Biochemist: The target is male reproductive-related protein A from Penaeus, possibly just one domain of it: MKLFPFVVLVALAVGLEARRIERQAPPLSTGHFSASQQGDALTKVSSKSDTRLGKTETGVKGMLANSGKLRGAADAQSADGGKTQSMYAGDMKGKGGMWADTKSSAGPKGQSSSTALKGYISDGGAISGSVGAGSTS

The starting design is a 76-residue minibinder: NKAIIKITLTDKGELEIIENVSAPPNKSPSAKVNFELILKDGKIKSPKLPITLKGFDDVEIILNAPPSLLKKILSQ

Where do they meet?

Structural biologist: Two binder strands, Gly13 to Ala23 and Pro29 to Leu39, pair backbone to backbone with target strands spanning Gln111 to Ile121 and Gly124 to Ser135. The site is rich in glycine and serine, with hydrophobic side chains at Leu117, Ile121, Ile127 and Val131. Nothing here is measured: structures and outcomes alike are computed. Each variant is compared with the baseline, the best design so far.

Biochemist: What does p.Ala31Gly do? The binder's Ala31 pairs with the target's Ala133.

Structural biologist: Predicted binding is about the same. Glycine keeps the backbone hydrogen bond, so the methyl group seems dispensable.

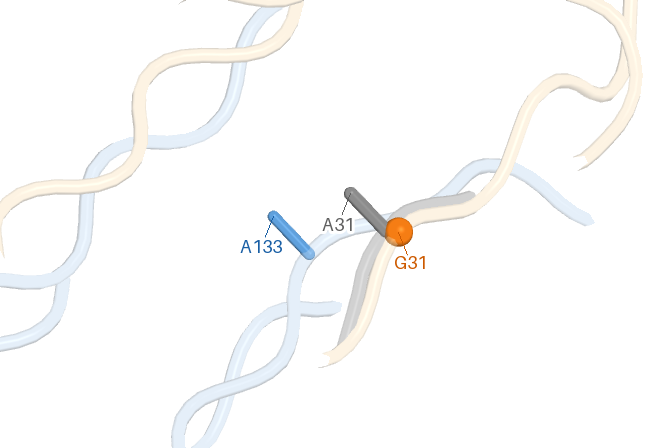
The p.Ala31Gly mutation beside target Ala133, with the old side chain gray, the new one orange and target residues blue. Only one of the repeated predictions is pictured each time, with dashes for its possible hydrogen bonds; a bond that most other predictions lack is treated as absent in the text.

Biochemist: And p.Ile17Trp? Ile17 pairs with the target's Leu117 and rests against its Val131.

Structural biologist: Predicted binding is far weaker. Tryptophan keeps the backbone bond but packs against Leu117 instead of Val131. Its large ring may fit poorly where a compact, branched side chain sits.

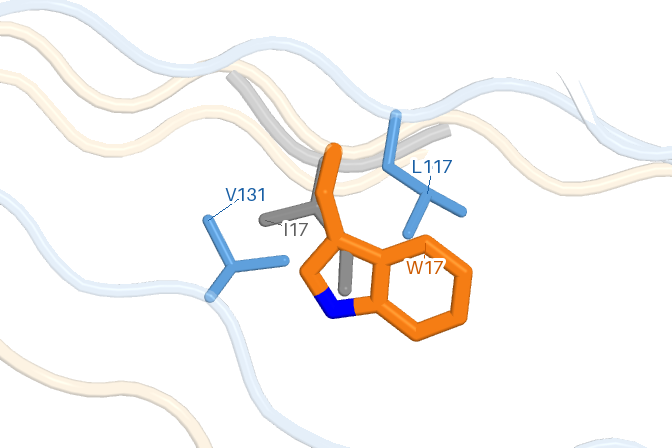
The p.Ile17Trp mutation with target Leu117 and Val131.

Biochemist: What about p.Phe35Tyr? Phe35 lies against target Leu117 and Ile127 through Ser130, and pairs with Gly129.

Structural biologist: There is no real change in predicted binding. Tyrosine retains those contacts and adds a hydrogen bond to the backbone of target Ala89. The shared ring probably matters more than the hydroxyl.

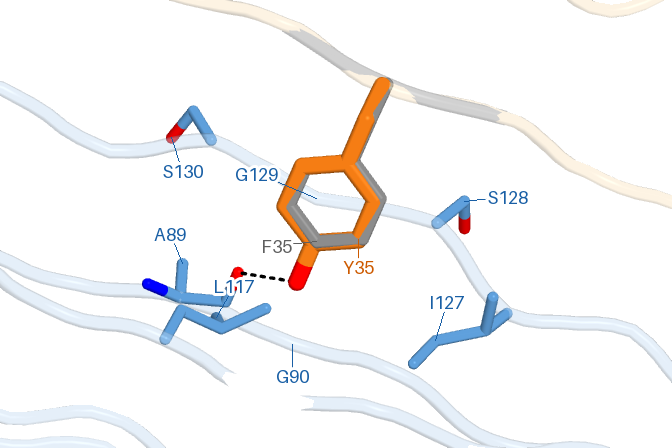
The p.Phe35Tyr mutation with target Ala89, Leu117 and Ile127 through Ser130.

Biochemist: How does p.Pro29Val fare? Pro29 has a backbone bond to the target's Ser135.

Structural biologist: Predicted binding is stronger, and this becomes the baseline. Valine keeps the bond and packs against Ser135, while binder Glu16 and Lys32 gain contact with target Lys118 and Gly132, respectively. Valine favors strands and has the amide hydrogen that proline lacks, which plausibly helps the pairing.

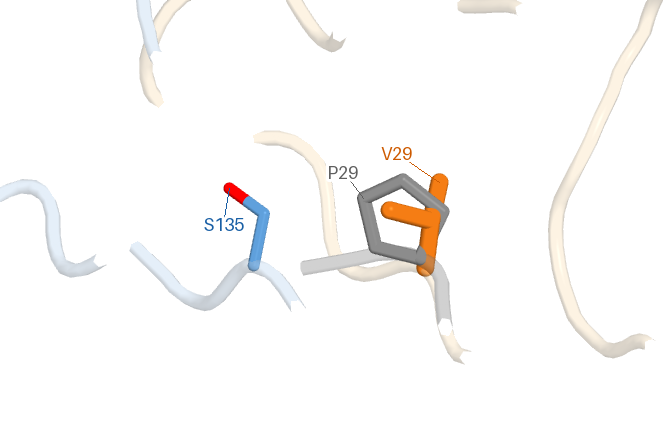
The p.Pro29Val mutation beside target Ser135.

Biochemist: Take p.Glu14Lys/p.Ala23Tyr. Glu14 only grazes target Gly119 and Tyr120, and Ala23 pairs with Gln111.

Structural biologist: The pair leaves predicted binding essentially unchanged. Lys14 remains peripheral. Tyr23 packs against target Gln111 and Ser135 and hydrogen-bonds to Thr84 and the backbones of Lys83 and Ser135. The added contacts bring no net gain, though the two mutations' effects can't be separated.

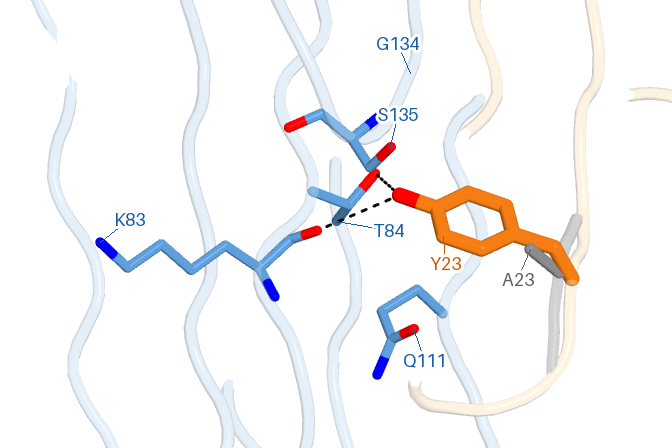
The p.Ala23Tyr mutation with target Lys83, Thr84, Gln111, Gly134 and Ser135.

Biochemist: What of p.Glu36Asp, where the glutamate touches target Ser128?

Structural biologist: Predicted binding holds steady. Aspartate has the same charge and still reaches Ser128, so the extra length appears unnecessary.

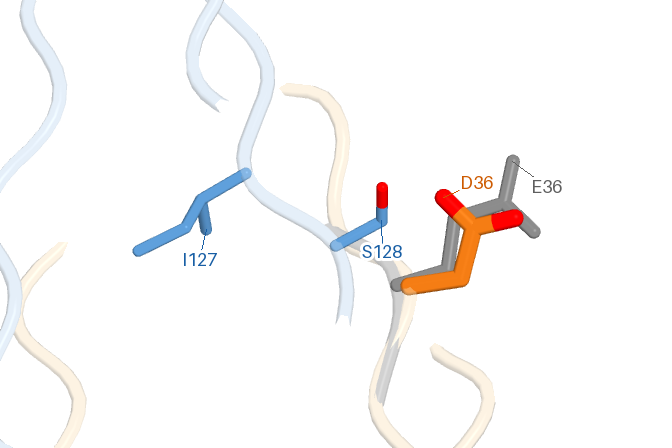
The p.Glu36Asp mutation with target Ile127 and Ser128.

Biochemist: And p.Leu39Lys? Leu39 packs against target Ile121, Ser122 and Asp123, and pairs with Gly124 and Gly125.

Structural biologist: The variant is level with the baseline in predicted binding. Lysine preserves all those contacts, perhaps because its hydrocarbon stem can stand in for leucine.

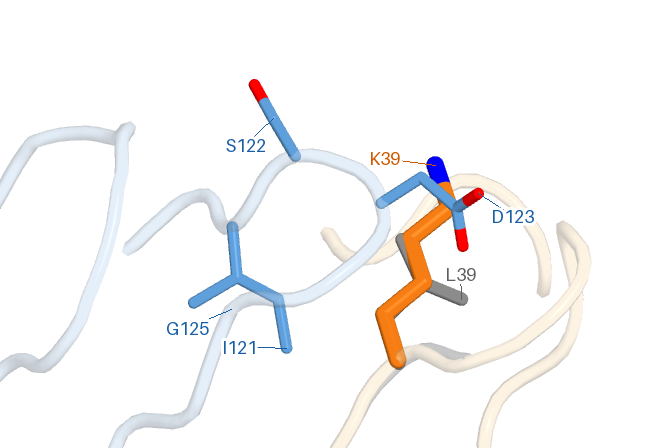
The p.Leu39Lys mutation with target Ile121, Ser122, Asp123 and Gly125.

Biochemist: What happens with p.Val21Ile/p.Lys27Tyr? Val21 pairs with target Ser113 and touches Ala133. Lys27, in a loop, now just brushes target Ser135 through Ser137.

Structural biologist: Together they give stronger predicted binding, and both join Val29 in the baseline. Ile21 packs against target Ser113, Ala133 and Gly134, and the backbone of Tyr27 hydrogen-bonds to Gln111 and Ser135. Binder Pro25 and Asn26 also gain contact with target Gly81 and Asp80, respectively. Fuller packing over small residues or a better-seated loop could be responsible, but neither mutation can be credited alone.

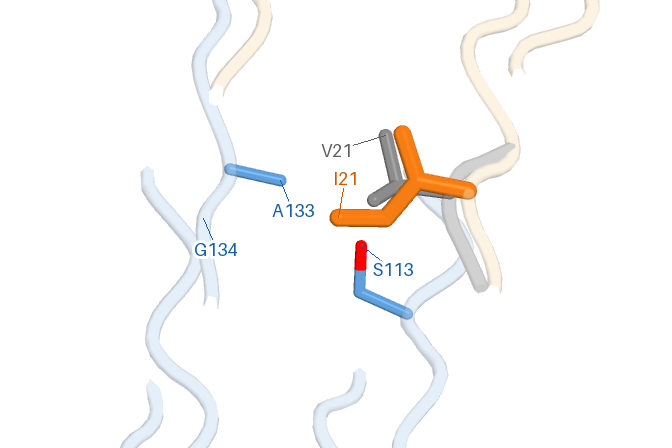
The p.Val21Ile mutation with target Ser113, Ala133 and Gly134.

Biochemist: How about p.Ile17Tyr? In this baseline, Ile17 shows only its backbone bond to target Leu117.

Structural biologist: Binding is predicted to be much weaker. Tyrosine keeps the bond and touches target Val131, but binder Glu19 loses its packing against Val131 and Gly132, and Asn20 its packing against Ser114. As with tryptophan, a bulky ring may disturb the fit.

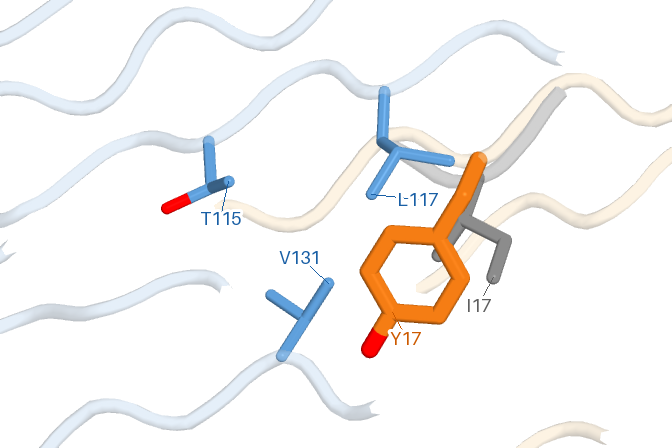
The p.Ile17Tyr mutation with target Thr115, Leu117 and Val131.

Biochemist: And p.Glu16Asn? Glu16 now makes only glancing contact with target Leu117 and Lys118.

Structural biologist: Predicted binding hardly moves. Asparagine packs against Lys118, and a negative charge beside that lysine seems unneeded.

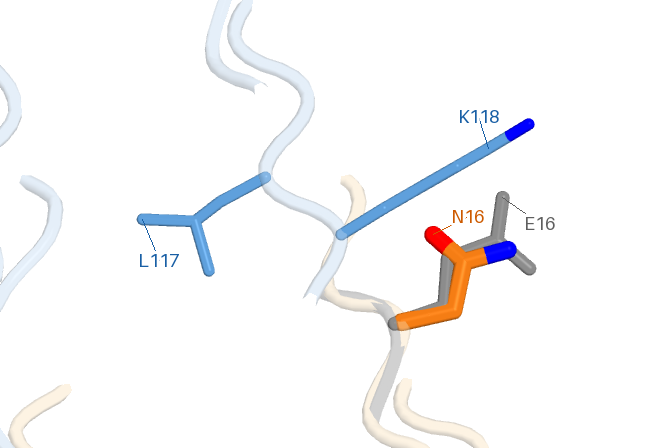
The p.Glu16Asn mutation with target Leu117 and Lys118.

Biochemist: What does p.Ala31Val do, with Ala31 still paired to target Ala133?

Structural biologist: It makes no clear difference to predicted binding. Valine adds packing against Ala133, while binder Val29 loses a hydrogen bond to target Ser135. Glycine, alanine and valine all serve, suggesting that position 31 contributes mainly its backbone.

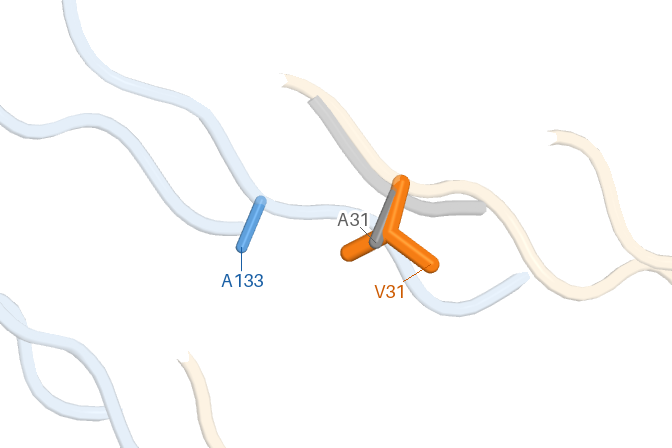
The p.Ala31Val mutation beside target Ala133.

Biochemist: Consider p.Ile38Thr. Ile38 scarcely reaches target Ile121, Gly125 and Ala126.

Structural biologist: Predicted binding stays where it is. Threonine is just as marginal, so there is probably little hydrophobic contact to lose.

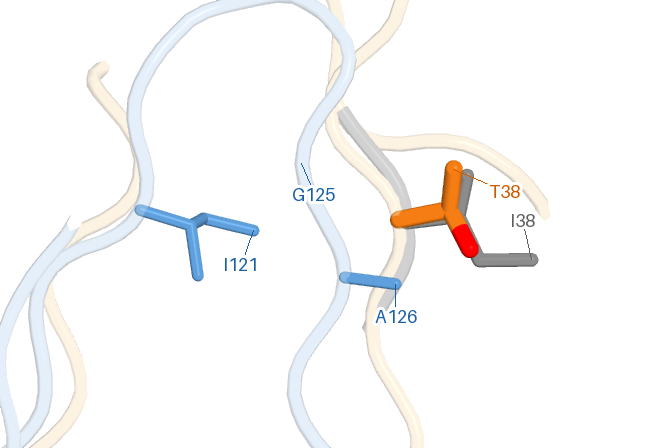
The p.Ile38Thr mutation with target Ile121, Gly125 and Ala126.

Biochemist: What about p.Phe35Glu? The ring still covers target Leu117 and Ile127 through Ser130.

Structural biologist: Predicted binding is far weaker, and the pose is too uncertain to describe contacts. Replacing the ring with a charge beside Leu117 and Ile127 would likely sacrifice packing and leave a carboxylate short of water.

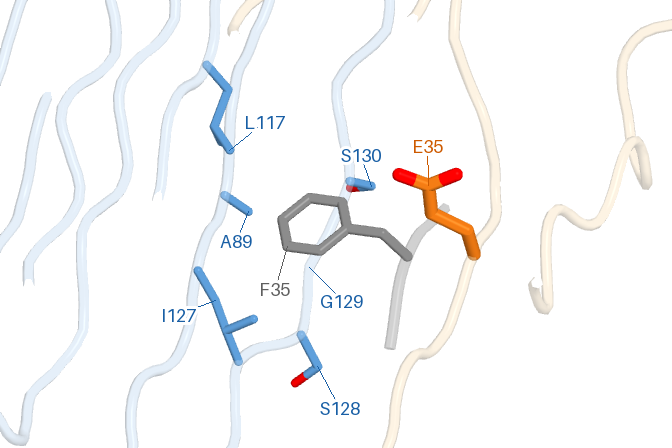
The p.Phe35Glu variant laid onto the baseline's pose, with target Ala89, Leu117 and Ile127 through Ser130.

Biochemist: And p.Val29Pro? Val29 now pairs with target Ser135 and makes a further hydrogen bond to it through its backbone.

Structural biologist: Restoring proline makes predicted binding weaker. It still pairs with and touches Ser135, but the further bond disappears, as do the contacts of binder Pro25 and Asn26 with target Gly81 and Asp80. Valine thus outperforms proline in both backgrounds, plausibly thanks to its amide hydrogen and strand preference.

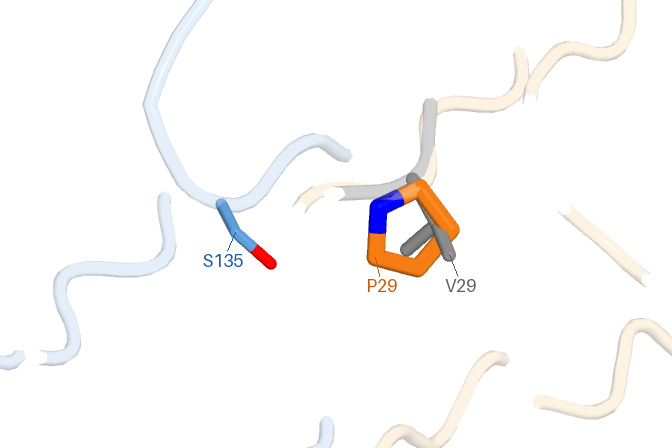
The p.Val29Pro mutation beside target Ser135.

Biochemist: How does p.Phe35Met fare on that patch around target Leu117 and Ile127?

Structural biologist: Weaker binding is predicted, though the drop is smaller than with glutamate. Methionine keeps the backbone bond to target Gly129 but loses the ring's packing. Hydrophobicity alone seems insufficient, and a flat ring probably lies better across this glycine and serine surface.

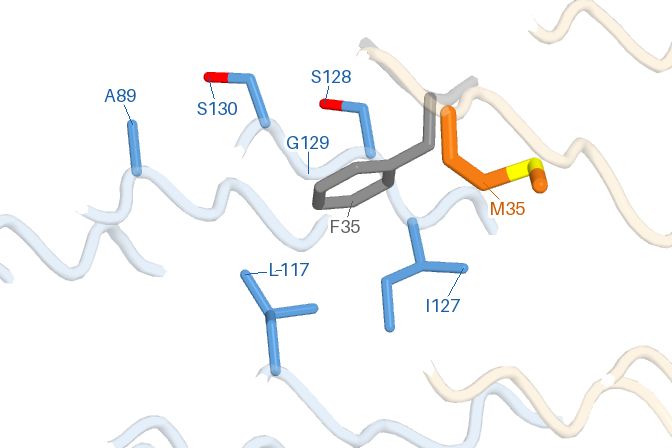
The p.Phe35Met mutation with target Ala89, Leu117 and Ile127 through Ser130.

Biochemist: What comes of p.Glu16Tyr/p.Ala31Pro? Glu16 skims target Leu117 and Lys118, and Ala31 pairs with Ala133.

Structural biologist: The combination has much weaker predicted binding. Tyr16 packs against Lys118, and Pro31 touches Ala133 and retains backbone bonding to it. However, binder Asn20, Pro25 and Asn26 lose contacts with target Ser114, Gly81 and Asp80. Proline within a strand is the natural suspect, but neither mutation appears alone.

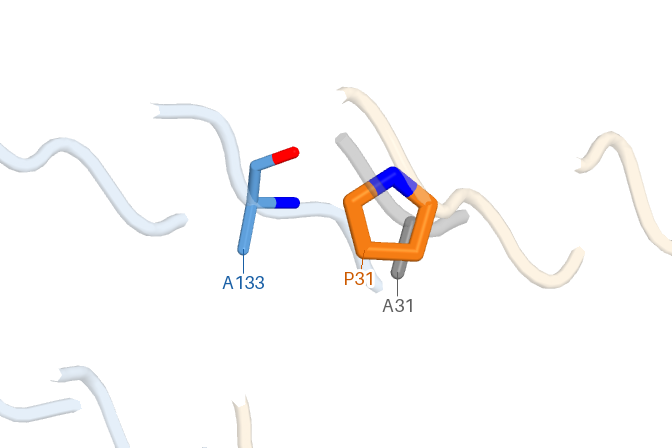
The p.Ala31Pro mutation beside target Ala133.

Biochemist: Which design is best overall?

Structural biologist: The one carrying p.Val21Ile/p.Lys27Tyr/p.Pro29Val, with a confidently modelled interface and far stronger predicted binding than the start: NKAIIKITLTDKGELEIIENISAPPNYSVSAKVNFELILKDGKIKSPKLPITLKGFDDVEIILNAPPSLLKKILSQ

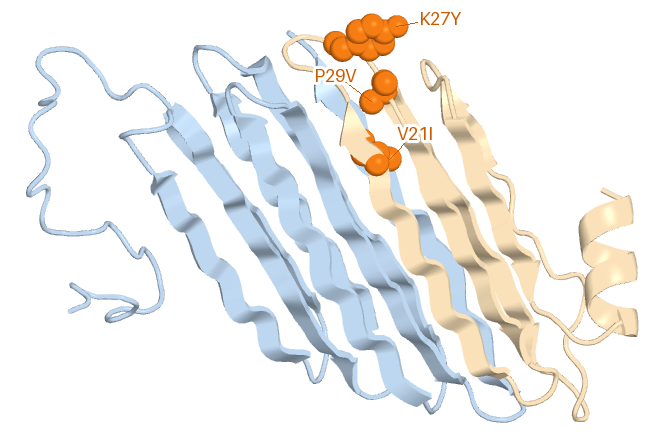
The final complex, with the target pale blue, the binder pale orange and side chains that differ from the start as orange spheres.

Biochemist: So what does this target want from a binder?

Structural biologist: The predictions favor two regular strands, paired with the target through the binder's odd-numbered positions from 13 to 23 and 29 to 39. They favor phenylalanine or tyrosine at 35, over target Leu117 and Ile127 through Ser130, along with compact isoleucine at 17 and valine at 29. Ile21 and Tyr27 are favored as a pair.

Binder positions 16, 36, 38 and 39 tolerate the polar or charged replacements seen here, and 31 accepts glycine, alanine or valine. The predictions argue against bulky aromatics at 17, glutamate or methionine at 35, and proline at 29 and possibly 31. Extra contacts alone, such as those of Tyr23 or the Tyr35 hydroxyl, need not strengthen predicted binding.